Student: The target is the RNA polymerase subunit sigma-24 from Acidobacteriota, or possibly one domain of it. Its site is mostly helical, with nonpolar side chains flanked by charged ones.

The target sequence is: MGLDSIETKRREVPGPAVSFSDLSDHELIEATRDGDDAAYGEIVSRYKGQLVNYVYRMLGDYEEAVDLTQEAFVRVFLAIDRYHSEYAFSTYIYRIATNLAISEIRKRKRRKVFSLTGLFRAEEDKDEEYQPPDLRPDPEDEVVSGEMLDTIGKAINSLPDRYKAPIILREIEERSYEEIADILGLGLGTTKSRISRGRGILRQRLERYLESSGDEV

The starting design, a 63-residue minibinder, is: MSERARQIYRKIFGFLVRIVRSVGEGTLEERAQAVANFMRQFGVNDEELLRDVVEETLEEARQ

In silico complex, binder last:
Amino acid sequence: MGLDSIETKRREVPGPAVSFSDLSDHELIEATRDGDDAAYGEIVSRYKGQLVNYVYRMLGDYEEAVDLTQEAFVRVFLAIDRYHSEYAFSTYIYRIATNLAISEIRKRKRRKVFSLTGLFRAEEDKDEEYQPPDLRPDPEDEVVSGEMLDTIGKAINSLPDRYKAPIILREIEERSYEEIADILGLGLGTTKSRISRGRGILRQRLERYLESSGDEV
Amino acid sequence: MSERARQIYRKIFGFLVRIVRSVGEGTLEERAQAVANFMRQFGVNDEELLRDVVEETLEEARQ
């Protein structure tokens, strides 16, 4: 890859711009490399919502999730010549987003100051938690129990860091074990083990609700 | 209930069943019913949906 190809004047991708939604990720990446920034806009449109939700579930902070997701897209754009189709593009962007989220989590843990106010904000009964739009269904879906979603979300957020991304990718994003291993840079066996252990922790955190269902109504 | 809400609840049910299957004890039917009861505790009152997801779980396991 040379700077000459980056510095070459980009041009609009020939052909029908109205059909970007019909192009594969690979085809959109090639158009982006050729200077069609609208093709990259379609990439962003495809992944932004789900990446914001994924990063939000990792961090528990919607504004930071939006910021890190935007950072991930910037990194992909600036390094567009380095992405090759060895992996699906979705694996690539999720890897970048995961690394950004993990780095942010580590930064938070190195901060030594816990104010009394910060402690109360970590308690879930005082949270100004507003679910990201993607966690709340469309108006038609507003009949879905928000309390149930909050309970499940809090259990996931309580997971030790090493289990959080594997669980979210497996159970929420519904990715295969192989895809998760590629995203996280883990061996397949380690990936399966972390998912299994994460499920055990979730069961323990949800146990009070699941045990009470032993009585038939 | 809308079809979209039904699909969201099916996804939640599958998630919870996988959790209880991985480390729980009891028959699959008992564990699936525990998940249905959990959903009832949070106001999911569509008994046809809850019966369907339990039956689908048991049907898949027979294959």

How do the two meet?

Tutor: Every structure and outcome here is a computed prediction; nothing has been measured. The binder's first helix runs along the site, from target Asp141 past Met148 and Ile152 to Leu202 and Arg203. Its second helix lies against target Met148 and Tyr209.

Student: Is the interaction likely to be reinforced by glycine in place of the binder's Arg18?

Tutor: No, it is likely undermined. Arg18, in the first helix, forms a salt bridge with target Glu171, whereas glycine only grazes target Arg199. Losing the charge pair probably matters, and glycine also tends to destabilize helices. The starting design remains the current lead.

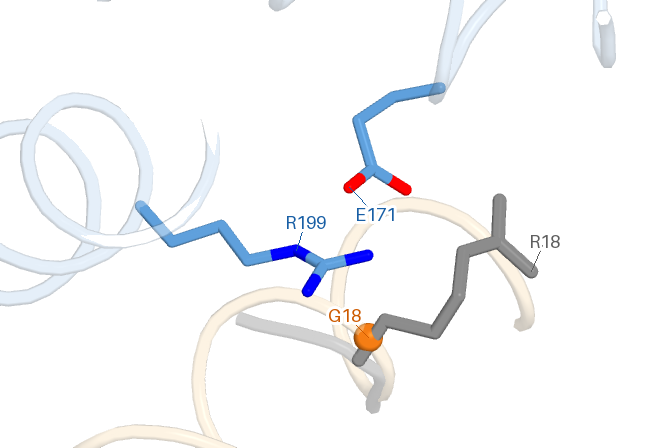
Glycine in place of binder Arg18 near target Glu171 and Arg199, with the old side chain gray, the new residue orange and the target's residues blue. Here and below, any dashes link polar atoms that lie close in one sampled model; the text follows the consensus of the predictions, so the two can differ.

Student: Is the variant with valine in place of Ile19 and serine in place of Val23 a stronger binder?

Tutor: Yes, it is predicted to be stronger, and it becomes the current lead. Both mutations are in the first helix. Val19 keeps isoleucine's contacts with target Leu202 and Arg203, while Ser23 gives up valine's contact with Arg203. Smaller side chains may let this end of the helix settle better, but neither mutation can take the credit alone.

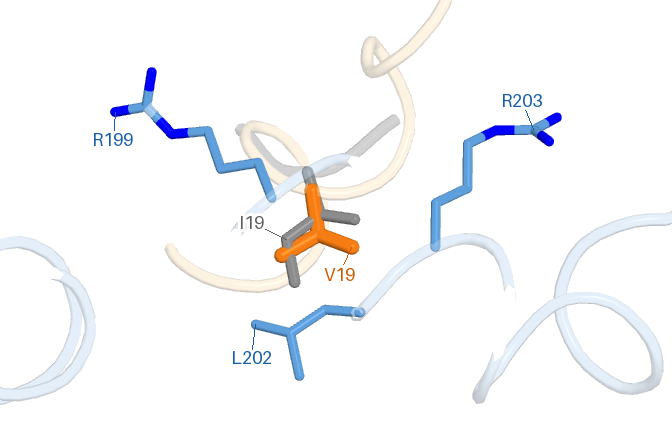
Valine in place of binder Ile19, with target Arg199, Leu202 and Arg203.

Student: What happens to binding strength with valine in place of Ser23 and histidine in place of Phe42?

Tutor: Predicted strength falls sharply, so neither is kept. Phe42, in the second helix, rests against target Glu147, Met148, Thr151 and Tyr209, with a backbone hydrogen bond to Ser145. Histidine retains only Met148. Val23 regains contact with target Arg203 and adds a backbone hydrogen bond, but this and gains elsewhere do not compensate. The lost phenylalanine packing is a plausible cause, though the two mutations are not separated here.

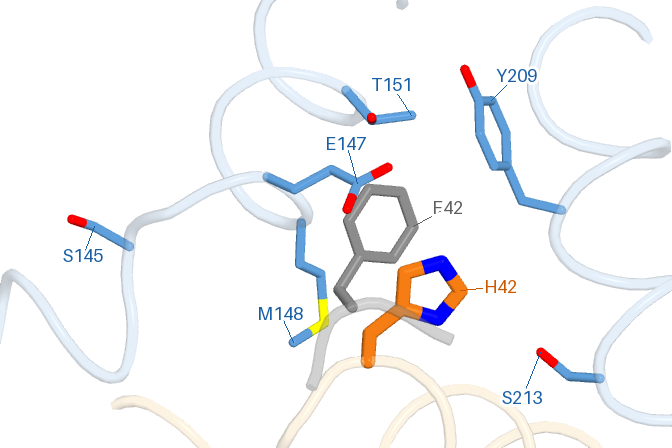
Histidine in place of binder Phe42, with target Ser145, Glu147, Met148, Thr151 and Tyr209.

Student: Does valine in place of Ile8, together with serine in place of Gln41, improve binding?

Tutor: No, predicted binding is worse, and the current lead stands. Ile8, in the first helix, touches target Pro137 and Val144, but valine reaches only Val144. Gln41, in the second, hydrogen bonds to the backbone of target Tyr209, while serine makes no lasting contact. Either shortening could be responsible.

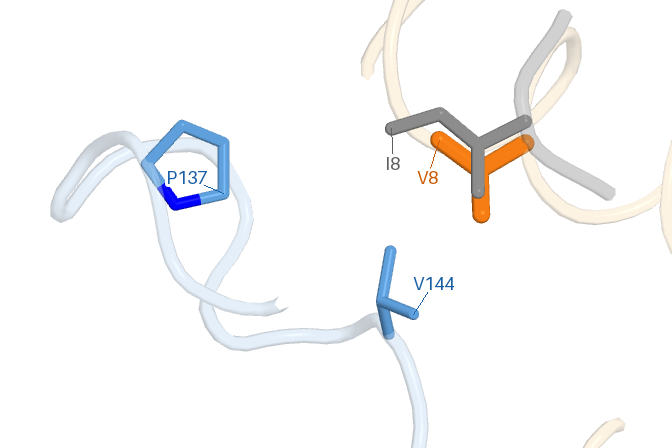
Valine in place of binder Ile8, with target Pro137 and Val144.

Student: Does arginine in place of Ser22 leave binding intact?

Tutor: No, it is expected to impair binding severely, so serine stays. Ser22, in the first helix, hydrogen bonds to target Arg203, which the new arginine hardly touches. A long, positive side chain probably sits poorly beside another positive one.

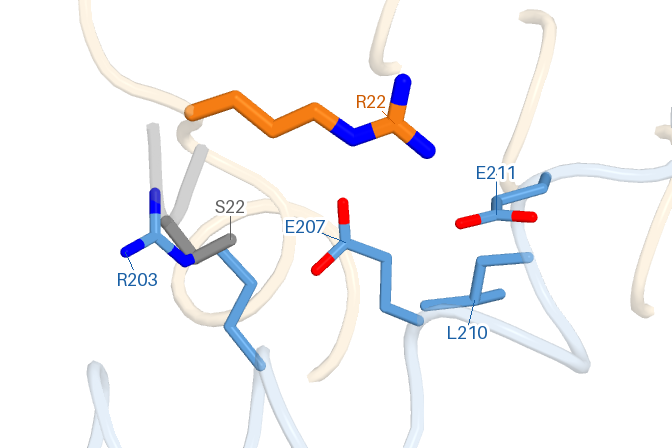
Arginine in place of binder Ser22 near target Arg203, Glu207, Leu210 and Glu211, with the old binder overlaid on the new pose.

Student: Are valine in place of Phe38 and isoleucine in place of Gln41 likely to reinforce the interaction?

Tutor: No, they likely undermine it badly, and both are dropped. In the second helix, Phe38 lies against target Met148, Ile152, Tyr209 and Leu210, and Gln41 bonds to the Tyr209 backbone. This variant cannot be placed reliably on the target, so its contacts are unknown. Valine may be too small to fill the ring's space, and isoleucine's side chain cannot hydrogen bond.

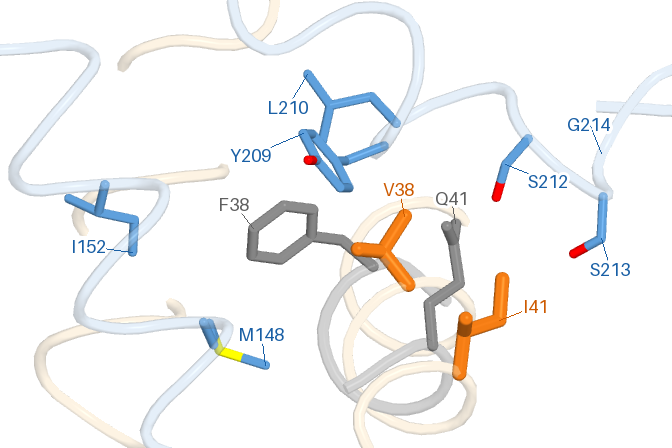
Valine in place of binder Phe38 and isoleucine in place of Gln41, with target Met148, Ile152, Tyr209 and Leu210.

Student: Is the variant with only histidine in place of Phe42 a stronger binder?

Tutor: No, it is modelled as weaker, and Phe42 stays. Again histidine keeps only target Met148, and binder Ile8 loses target Pro137. The smaller, more polar ring seems to cover this patch less well. The loss is milder than when Val23 accompanies it, suggesting that valine adds a cost despite its contacts.

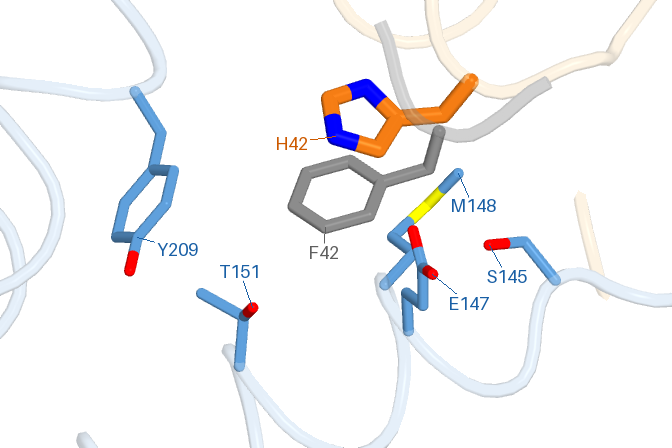
Histidine in place of binder Phe42, beside target Ser145, Glu147, Met148, Thr151 and Tyr209.

Student: What is the impact of isoleucine in place of Phe42?

Tutor: Computed binding strength decreases greatly, and the current lead is unchanged. No dependable bound arrangement emerges to compare with phenylalanine's contacts around target Met148 and Tyr209. Being nonpolar is apparently not enough. Taken with histidine, this suggests a need for a large, flat, nonpolar ring.

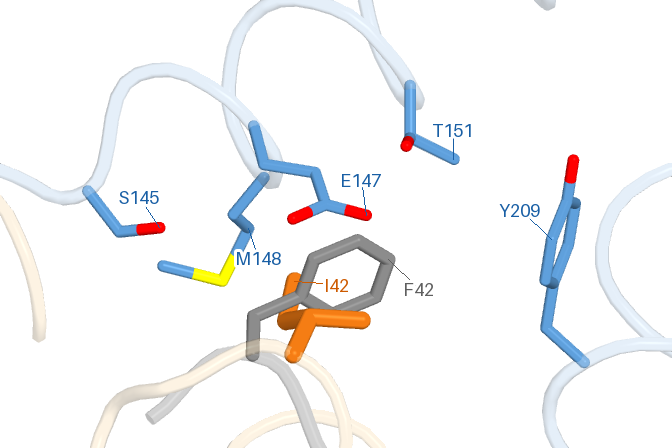
Isoleucine in place of binder Phe42, with target Glu147, Met148, Thr151 and Tyr209.

Student: Does lysine in place of Val20 improve binding?

Tutor: No, it makes predicted binding far worse and is discarded. Val20, in the first helix, meets target Leu210, while the lysine variant has no trustworthy position on the target. Forcing a long, charged side chain into a nonpolar contact is probably costly.

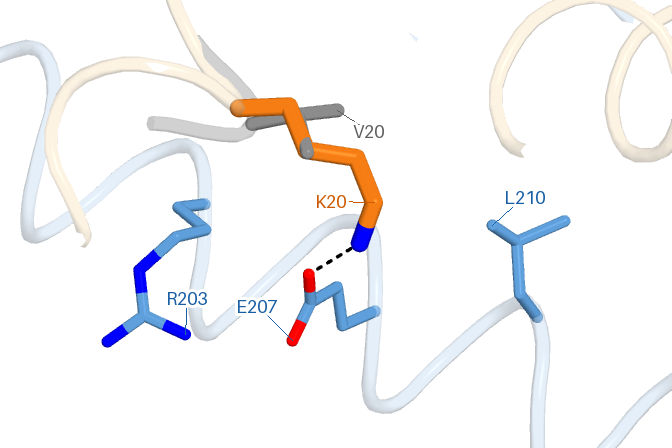
Lysine in place of binder Val20, with target Arg203, Glu207 and Leu210.

Student: Is binding left intact by isoleucine in place of Ser2?

Tutor: No, modelled binding is impaired, so Ser2 is retained. It sits in the opening loop and just brushes target Asp141 and Val143. Isoleucine finds no consistent partner, and binder Ile8 loses target Pro137. A polar residue may suit this acidic neighborhood better, but such faint contacts explain little.

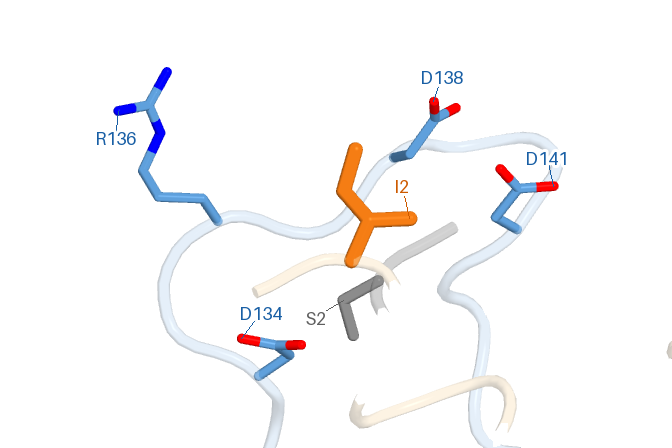
Isoleucine in place of binder Ser2 near target Asp134, Arg136, Asp138 and Asp141, with the old binder overlaid on the new pose.

Student: Is the interaction likely to be reinforced by isoleucine in place of Val19 plus histidine in place of Phe42?

Tutor: No, it is likely much weakened, and neither is carried forward. Ile19 adds target Arg199 to Leu202 and Arg203. His42 keeps target Met148 and the backbone bond to Ser145, but loses Glu147, Thr151 and Tyr209. The pair fares worse than histidine alone, which hints that extra bulk at binder position 19 is a burden.

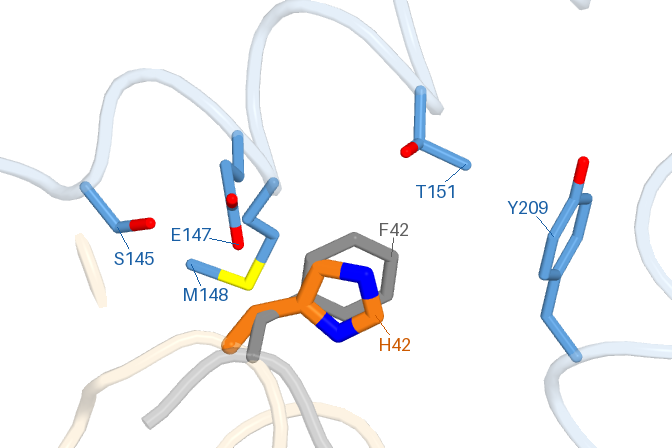
Histidine in place of binder Phe42, near target Ser145, Glu147, Met148, Thr151 and Tyr209.

Student: Does tyrosine in place of Ile12 make a stronger binder?

Tutor: Yes, it is predicted to be stronger, and this variant becomes the current lead. Ile12, in the first helix, touches only target Met148 in the previous lead. Tyrosine instead lies against target Leu149, Ile152 and Ile172 and hydrogen bonds to Arg57. A ring with a polar tip seems to suit a nonpolar patch with an arginine at its edge. Binder Ile8 loses target Pro137 here too, so that contact appears dispensable.

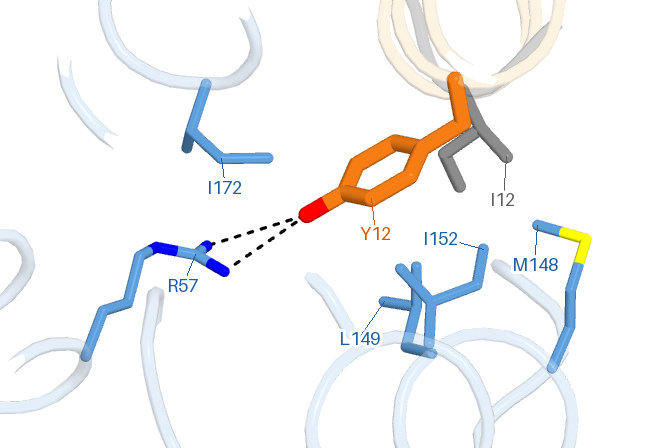
Tyrosine in place of binder Ile12, with target Arg57, Met148, Leu149, Ile152 and Ile172.

Student: How does leucine in place of Val19 affect binding strength?

Tutor: Predicted strength decreases, so valine stays. Leucine keeps target Leu202 and Arg203 and also reaches Arg199. However, binder Arg18 and Ser22 lose their contacts with that arginine, and binder Phe15 loses target Ile156, although Ser22 gains a hydrogen bond to target Arg203. The larger side chain may be nudging its neighbors out of place.

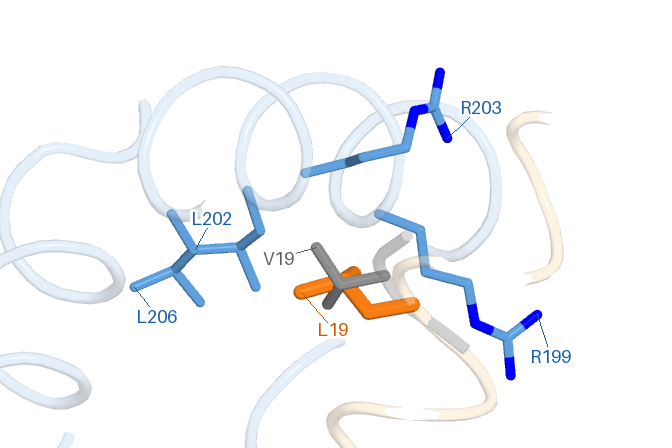
Leucine in place of binder Val19, with target Arg199, Leu202, Arg203 and Leu206.

Student: Do isoleucine in place of Val19 and valine in place of Ser23 improve binding?

Tutor: No, restoring these starting residues makes computed binding far worse, and the current lead holds. Position 19 still meets target Leu202 and Arg203. Val23 touches Arg203, as Ser23 does in the current lead, and binder Arg18 loses target Arg199. So little change hardly explains the size of the drop, but the result again favors the smaller pair.

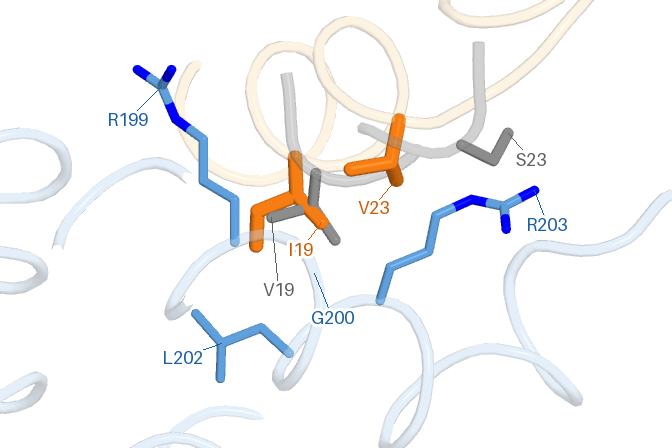
Isoleucine in place of binder Val19 and valine in place of Ser23, with target Arg199, Gly200, Leu202 and Arg203.

Student: Does serine in place of Val54 leave binding intact?

Tutor: Yes, predicted binding is essentially untouched. This position is in the binder's third helix, and neither residue makes lasting contact with the target, which may be why it matters little. With no clear gain, Val54 stays.

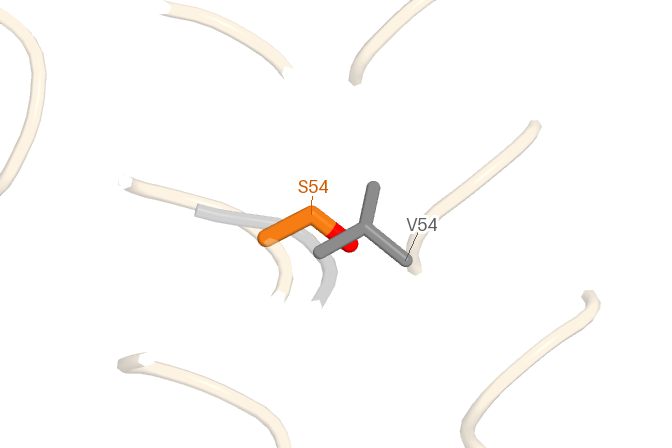
Serine in place of binder Val54, with no target residue near enough to draw.

Student: Is alanine in place of Arg31 likely to reinforce the interaction?

Tutor: Yes, it likely does, and the mutation is kept. Neither residue at this second-helix position has a steady partner on the target, though binder Arg18 gains packing against target Glu171. Alanine favors helices and might help indirectly, but the contacts do not establish a cause.

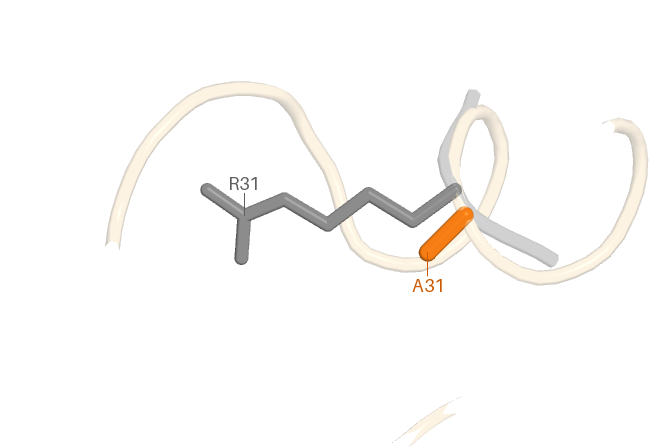
Alanine in place of binder Arg31, with no target residue near enough to draw.

Student: Which design is best overall?

Tutor: That last variant, which is predicted to bind far better than the start. It carries tyrosine in place of Ile12, valine in place of Ile19, serine in place of Val23 and alanine in place of Arg31.

Its sequence is: MSERARQIYRKYFGFLVRVVRSSGEGTLEEAAQAVANFMRQFGVNDEELLRDVVEETLEEARQ

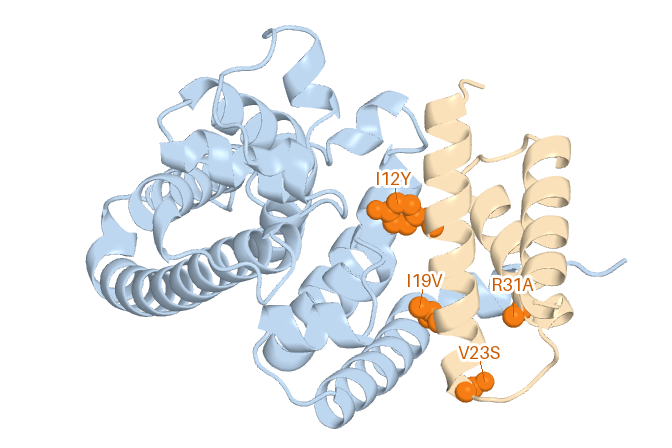
The whole final complex, with the target pale blue, the binder pale orange and the side chains that differ from the start as orange spheres.

Student: What does this target want from a binder?

Tutor: The predictions favor two helices presenting a nonpolar face rich in aromatic rings. Binder Phe42 covers target Met148 and Tyr209, and Tyr12 lies on target Leu149, Ile152 and Ile172 while bonding to Arg57. Binder Phe38 also packs broadly, though it is only changed together with Gln41. Binder Tyr9, Phe15, Leu16 and Met39 complete this face, but no variant tests them.

Further along the first helix, they favor Arg18 for its salt bridge with target Glu171, compact nonpolar valines at 19 and 20, and small serines at 22 and 23. Away from the interface they favor alanine at 31, for unclear reasons.

They argue against histidine or isoleucine at binder position 42, glycine at 18, isoleucine at 2, long positive side chains at 20 or 22, and shortening 8 and 41 together. They also disfavor added bulk at 19 and 23, even when the larger side chain touches more of the target.